# Editing a nanobody against a ParE-like toxin

The target is a type II bacterial toxin-antitoxin system ParE-like toxin domain-containing protein from Petrotoga.

Target sequence: MGEREENLQELSPKQLKEEIIKALENQPFPIFKRSLKNINNRNLLLKILESVLEINYDYTIGEMKTGNLRGIRAYKFIHDSVSYRLSYYVVNDGKIIITYIDIMKREDSYDNLKKYFQSRKSVLKQINEKGI

Starting nanobody, numbered sequentially along the chain: QVQLVESGGGLVQAGGSLRLSCAASGFTSRILATHWYRQAPGKEREWVAAIFSINGTTHYADSVKGRFTISRDNAKNTVYLQMNSLKPEDTAVYYCNVEELRRGSRTYNYWGQGTQVTVSA

The two are predicted to dock like this:
Amino acid sequence: MGEREENLQELSPKQLKEEIIKALENQPFPIFKRSLKNINNRNLLLKILESVLEINYDYTIGEMKTGNLRGIRAYKFIHDSVSYRLSYYVVNDGKIIITYIDIMKREDSYDNLKKYFQSRKSVLKQINEKGI
Amino acid sequence: QVQLVESGGGLVQAGGSLRLSCAASGFTSRILATHWYRQAPGKEREWVAAIFSINGTTHYADSVKGRFTISRDNAKNTVYLQMNSLKPEDTAVYYCNVEELRRGSRTYNYWGQGTQVTVSA
Repeated sequence: MGEREENLQELSPKQLKEEIIKALENQPFPIFKRSLKNINNRNLLLKILESVLEINYDYTIGEMKTGNLRGIRAYKFIHDSVSYRLSYYVVNDGKIIITYIDIMKREDSYDNLKKYFQSRKSVLKQINEKGI
Repeated sequence: QVQLVESGGGLVQAGGSLRLSCAASGFTSRILATHWYRQAPGKEREWVAAIFSINGTTHYADSVKGRFTISRDNAKNTVYLQMNSLKPEDTAVYYCNVEELRRGSRTYNYWGQGTQVTVSA
């Protein structure tokens, strides 16, 4: 009976970001951490955490991209009437491995991902070939 | 204190319908998901359906897809299981399970007492 349960609603934005990082299965792409650093709205951070946990439960809920971004999945959620995309990719290497790429508003997502991968074409090629 | 109150079970003829309810109160943290499980006599408890809080995303066991619908009324803090086209093999005690999200990506699971569903031939 000495164990204490902490309510997520009591956590600071910094602590919520730590919870999000702990929830990731793998080290995310560096841009994910940069995007996360710029978010301080508590409810948005809670929605990101819940989204990560739901994707960990069932990675197929994110829609697979087509064309140059094939293999990348994006999961949509709404916060304050703004649509966000949480992007990730999944490989099966004897087990399901989920790697998170970024979180961004919908209107930014394709352009930002394209720009990010312009200097990382070998990584994108691997995602195109192995991503499920 | 946390309370889960299940209701809506009963006796129904095959092909009939029932709607189960799980009213939740007393939670102080975020609910990640609400599940329905069932246990038939002499069998292990089996998962039936889930609804996730953020988008209302739903998941179903293959045995109930197309017949059962899980839904949520946020104003009443209640989750429903609409069961249509019921079959005798759906006879079981149905349990509500709520996953409350805690720090460290842990969940604490709360169980209701169950409601009996009996489907006669």

All structures and binding effects here are computed estimates, and none has been tested experimentally.

## Contacts across the binding loops

What does T28N do in the nanobody's CDR1, where the backbone of T28 hydrogen-bonds to target N7?

Result: Predicted affinity is about the same, so the starting design remains the incumbent, the best design so far. The backbone now bonds to target Q9, suggesting that one small polar residue can stand in for another.

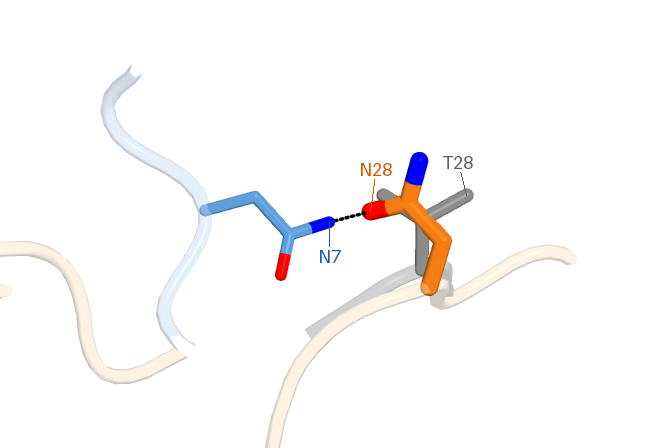
T28N beside target N7, with the old side chain gray, the new one orange and the target blue. Here and below, any dashes link polar atoms that lie close in one sampled model; a bond that most other predictions lack is treated as absent in the text.

In CDR2, F52 rests against target E54 and Y57. How does F52L fare?

Result: The modelled interaction gets weaker, and the variant has no reliable placement on the target. Leucine is still hydrophobic, but probably cannot replace the broad aromatic face against Y57.

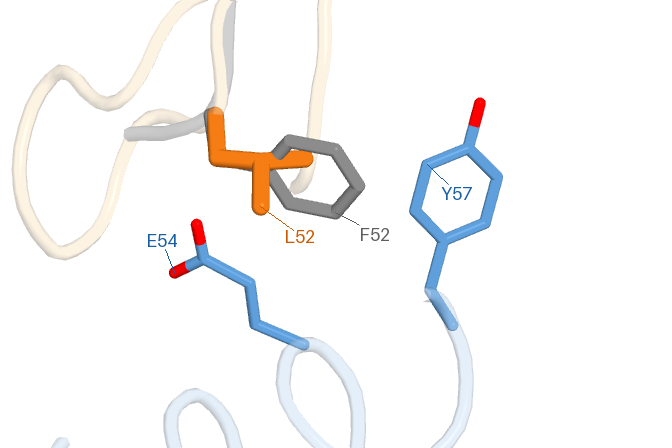
F52L laid onto the incumbent's pose, with target E54 and Y57.

CDR3's R103 lies against target E6, L8, L11 and E19, forming a salt bridge with E19 while close to the positive K22. What follows from R103N?

Result: Predicted affinity falls, and the binding geometry becomes uncertain. Losing arginine's reach and salt bridge likely outweighs any relief from repulsion by K22.

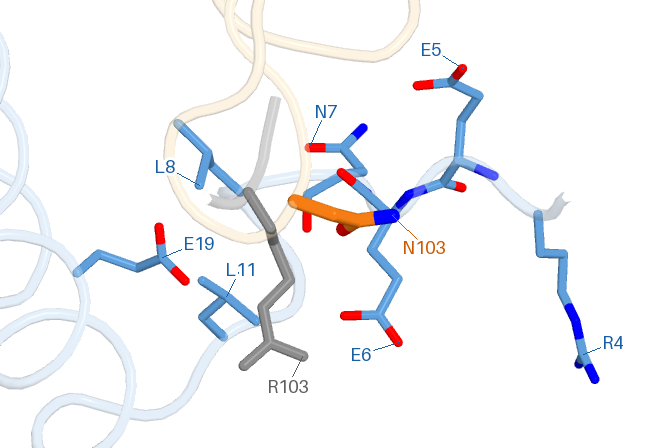
R103N laid onto the incumbent's pose, near target E6, L8, L11 and E19.

Back at binder T28, with its backbone bond to target N7, what does the hydrophobic edit T28L do?

Result: It is predicted to impair binding, with no dependable new contacts to inspect. Since asparagine is tolerated, this spot may prefer a polar side chain.

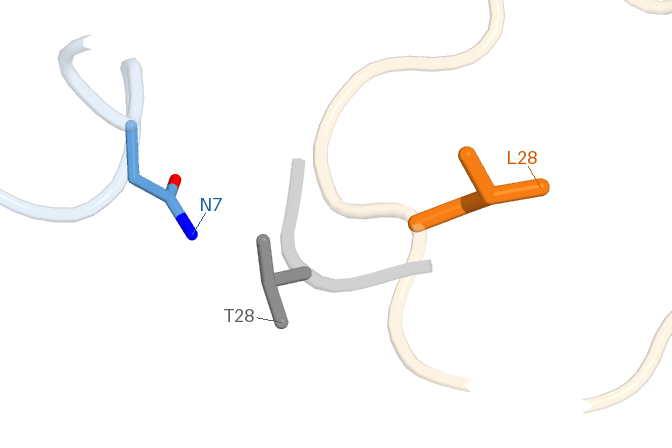
T28L laid onto the incumbent's pose, beside target N7.

N55 in CDR2 hydrogen-bonds to target Y75 and the backbone of K76. What happens with N55Y?

Result: Predicted affinity is lower, and the model cannot place the binder with confidence. A rigid aromatic ring may be too bulky for this polar site.

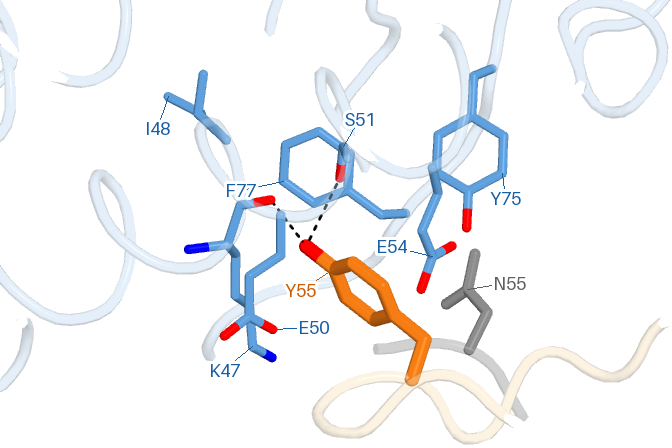
N55Y among target K47, E50, S51, E54, Y75 and F77.

R106 in CDR3 has no consistent contact with the target. Does R106Y make a difference?

Result: The modelled interaction weakens, and the pose is uncertain. The contacts do not explain why.

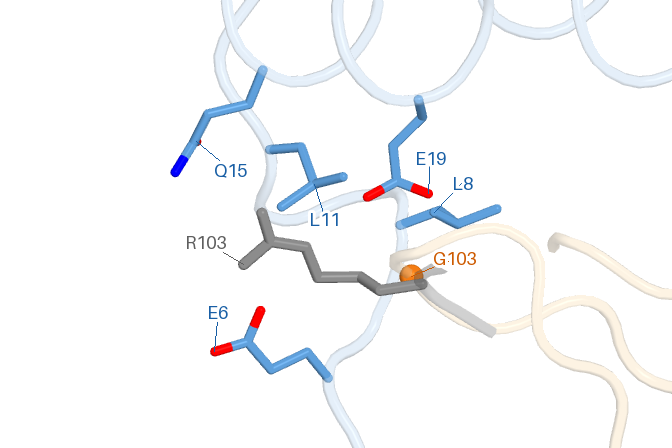
R106Y with target E3 and E5.

## CDR3 and the edge of CDR1

Binder R102 only grazes target E6 and L8. What comes of exchanging its charge for a hydrophobic side chain with R102L?

Result: Predicted affinity rises, and this variant becomes the incumbent. L102 brushes the same residues just as lightly. Elsewhere, binder S105 gains packing against target A23, while binder I54 loses contact with target F77. The benefit may therefore be indirect, through the way CDR3 settles.

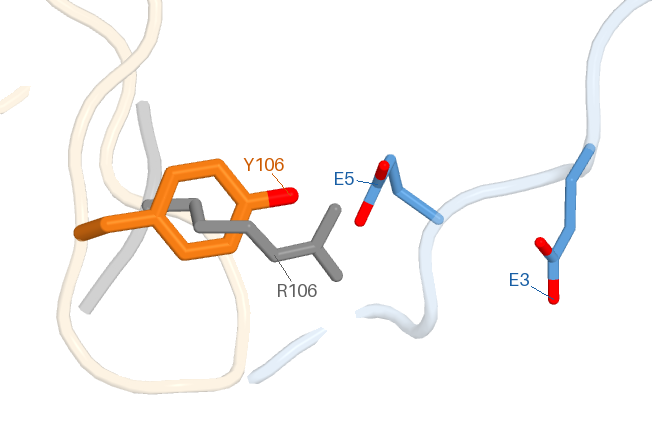

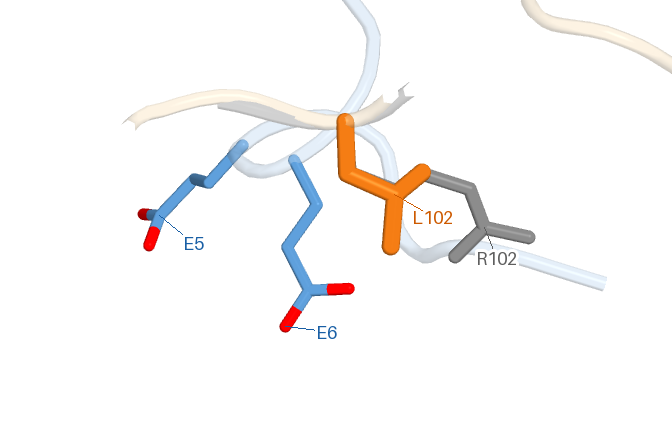

R102L with target E5 and E6.

Next door, binder L101 nestles against a hydrophobic patch of target L8, L49 and L53. How does the patch respond to L101F?

Result: Predicted affinity falls sharply, leaving no trustworthy pose. Phenylalanine is also hydrophobic, so its larger, flatter shape is the likely problem.

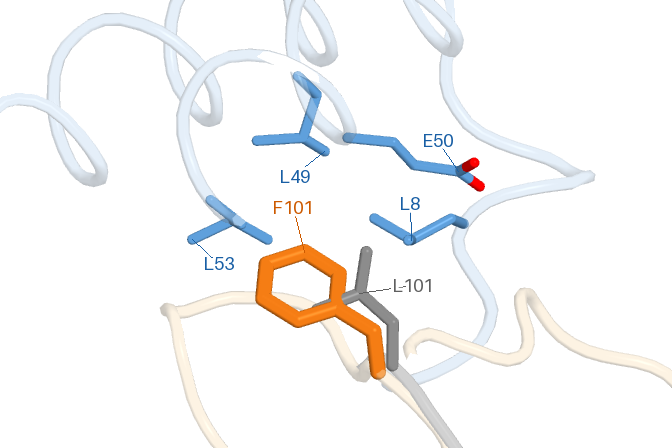
L101F laid onto the incumbent's pose, with target L8, L49, E50 and L53.

G26, at the start of CDR1, makes no lasting contact with the target. What does G26Y bring?

Result: The modelled interaction gets much weaker, and the binder's placement is unclear. Contacts offer no explanation, though glycine may allow a backbone shape that tyrosine disfavors.

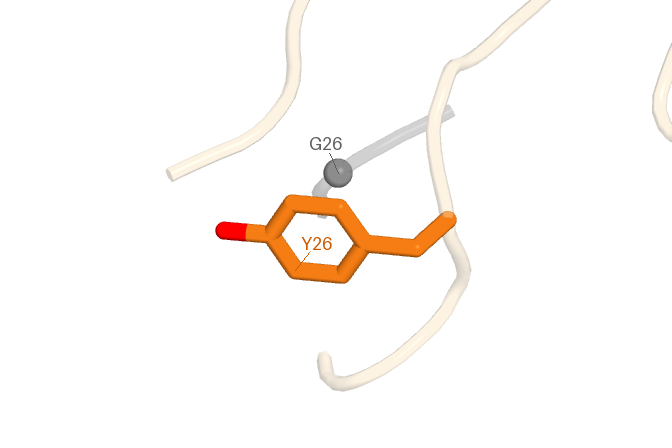
G26Y, with no target residue close enough to draw.

In the incumbent, R103 keeps its salt bridge to target E19, packs against E6, L11 and E19, and hydrogen-bonds to the backbones of E5 and E6. What is the effect of R103H?

Result: The edit is predicted to impair binding severely, and no clear pose emerges. Histidine is shorter and mostly uncharged at neutral pH, so it probably cannot sustain the salt bridge.

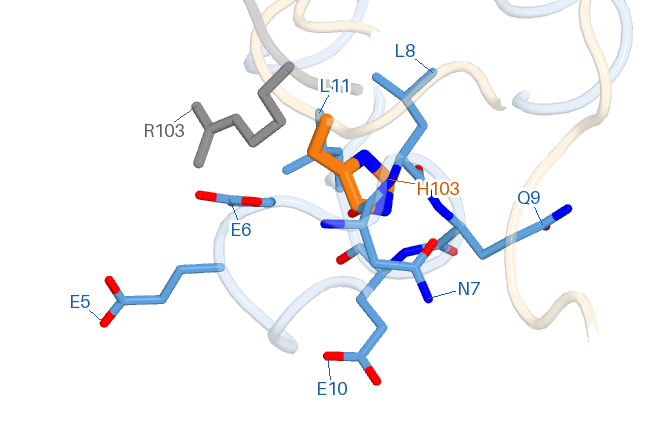
R103H laid onto the incumbent's pose, alongside target E5 through L11.

## Facing the target's helices

R30 in CDR1 leans on target L46 and E50 and forms a salt bridge with E50. Where does R30N lead?

Result: Predicted affinity is higher, making R30N/R102L the incumbent. N30 hydrogen-bonds to the backbone of target L8. Binder F52 and N55 gain contacts with target E50, and N55 also packs against K47, although binder T28 loses its bond to N7 and R103 loses its packing and backbone bond with E6. Removing the long arginine plausibly lets CDR2 settle around E50.

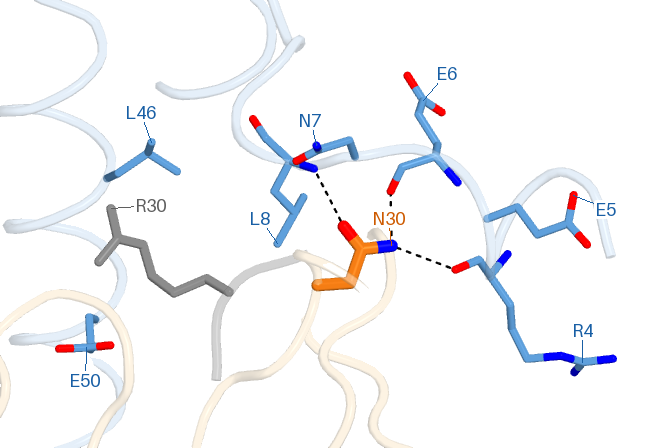
R30N with target R4 through L8, L46 and E50.

CDR3's S105 sits against target A23. What changes with the larger side chain of S105L?

Result: Predicted affinity holds about level, and the edit is not kept. L105 packs against target K22 and A23 and makes a backbone hydrogen bond to E19, while binder R103 and R106 gain contacts with target E6. However, L101 loses its packing with L53, and R103 loses its packing with E19 and a salt bridge to E6. The gains and losses appear to cancel.

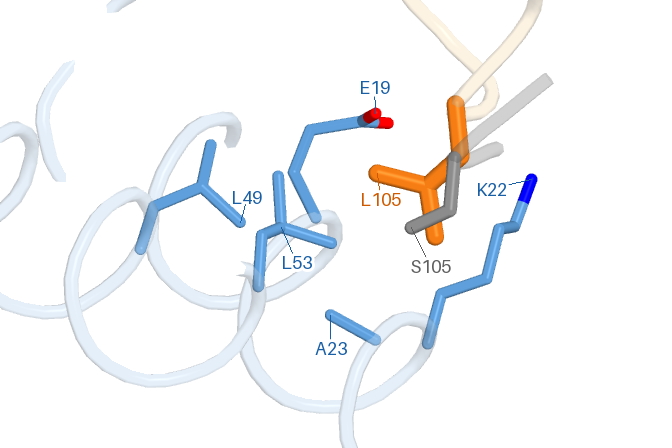
S105L with target E19, K22, A23, L49 and L53.

Binder N55 now lies against target K47 and E50 and hydrogen-bonds to E50, S51 and E54. What does lengthening it by one carbon, with N55Q, do?

Result: The modelled interaction gets much stronger, and N55Q joins the incumbent. Q55 keeps the packing and the bonds to E50 and S51, gives up the bond to E54, and reaches the backbone of K47. A longer, flexible amide seems to fit this helix in a way that tyrosine, tried in an earlier design, may not.

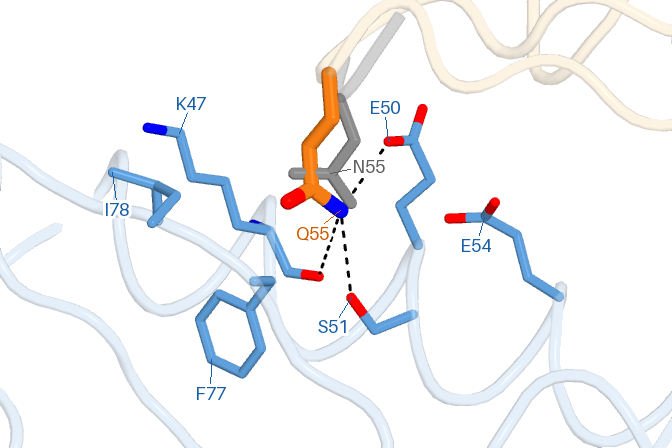
N55Q among target K47, E50, S51, E54, F77 and I78.

Nearby, binder T57 hydrogen-bonds to target E54. What happens when T57G removes the side chain?

Result: Predicted affinity is essentially unchanged, so the incumbent keeps T57. G57 scarcely reaches E54, and CDR1 reshuffles its contacts along target E6 through Q9. The threonine's hydrogen bond seems dispensable.

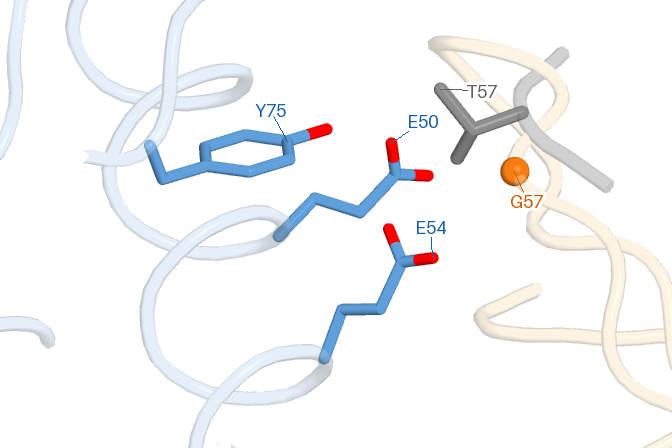
T57G with target E50, E54 and Y75.

## The whole interface

The best design overall is R30N/N55Q/R102L, with far higher predicted affinity than the starting nanobody and a confidently modelled interface.

Final sequence: QVQLVESGGGLVQAGGSLRLSCAASGFTSNILATHWYRQAPGKEREWVAAIFSIQGTTHYADSVKGRFTISRDNAKNTVYLQMNSLKPEDTAVYYCNVEELLRGSRTYNYWGQGTQVTVSA

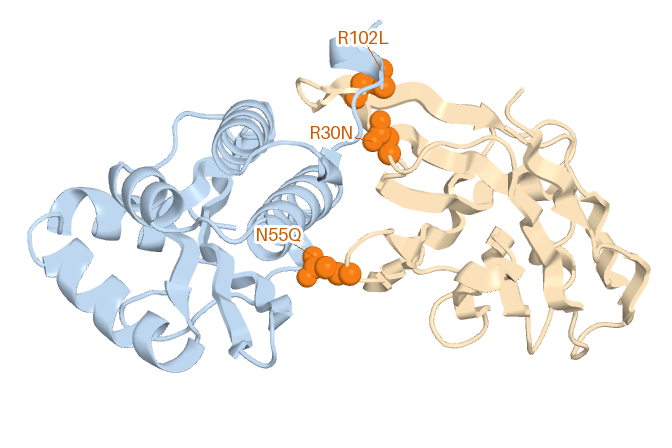
The final complex, with the target pale blue, the binder pale orange and the side chains changed by R30N/N55Q/R102L as orange spheres.

## What this target wants

Along the target helix from K47 to Y57, the predictions favor an aromatic ring at binder position 52 and a flexible amide at 55, where glutamine bonds to K47, E50 and S51. In CDR3, they favor leucine at 101 against target L8 and L53, and arginine at 103 to reach the acidic E6 and E19.

Arginine is not preferred everywhere. Asparagine, bonding to the target's backbone, does better at binder position 30, and leucine does better at the lightly engaged 102. Positions 105 and 57 tolerate the edits tried, and 28 accepts another small polar residue.

The predictions argue against leucine at 28 or 52, shorter replacements for R103, and introducing aromatic rings at 26, 55, 101 or 106, even where the original residue has no regular contact with the target.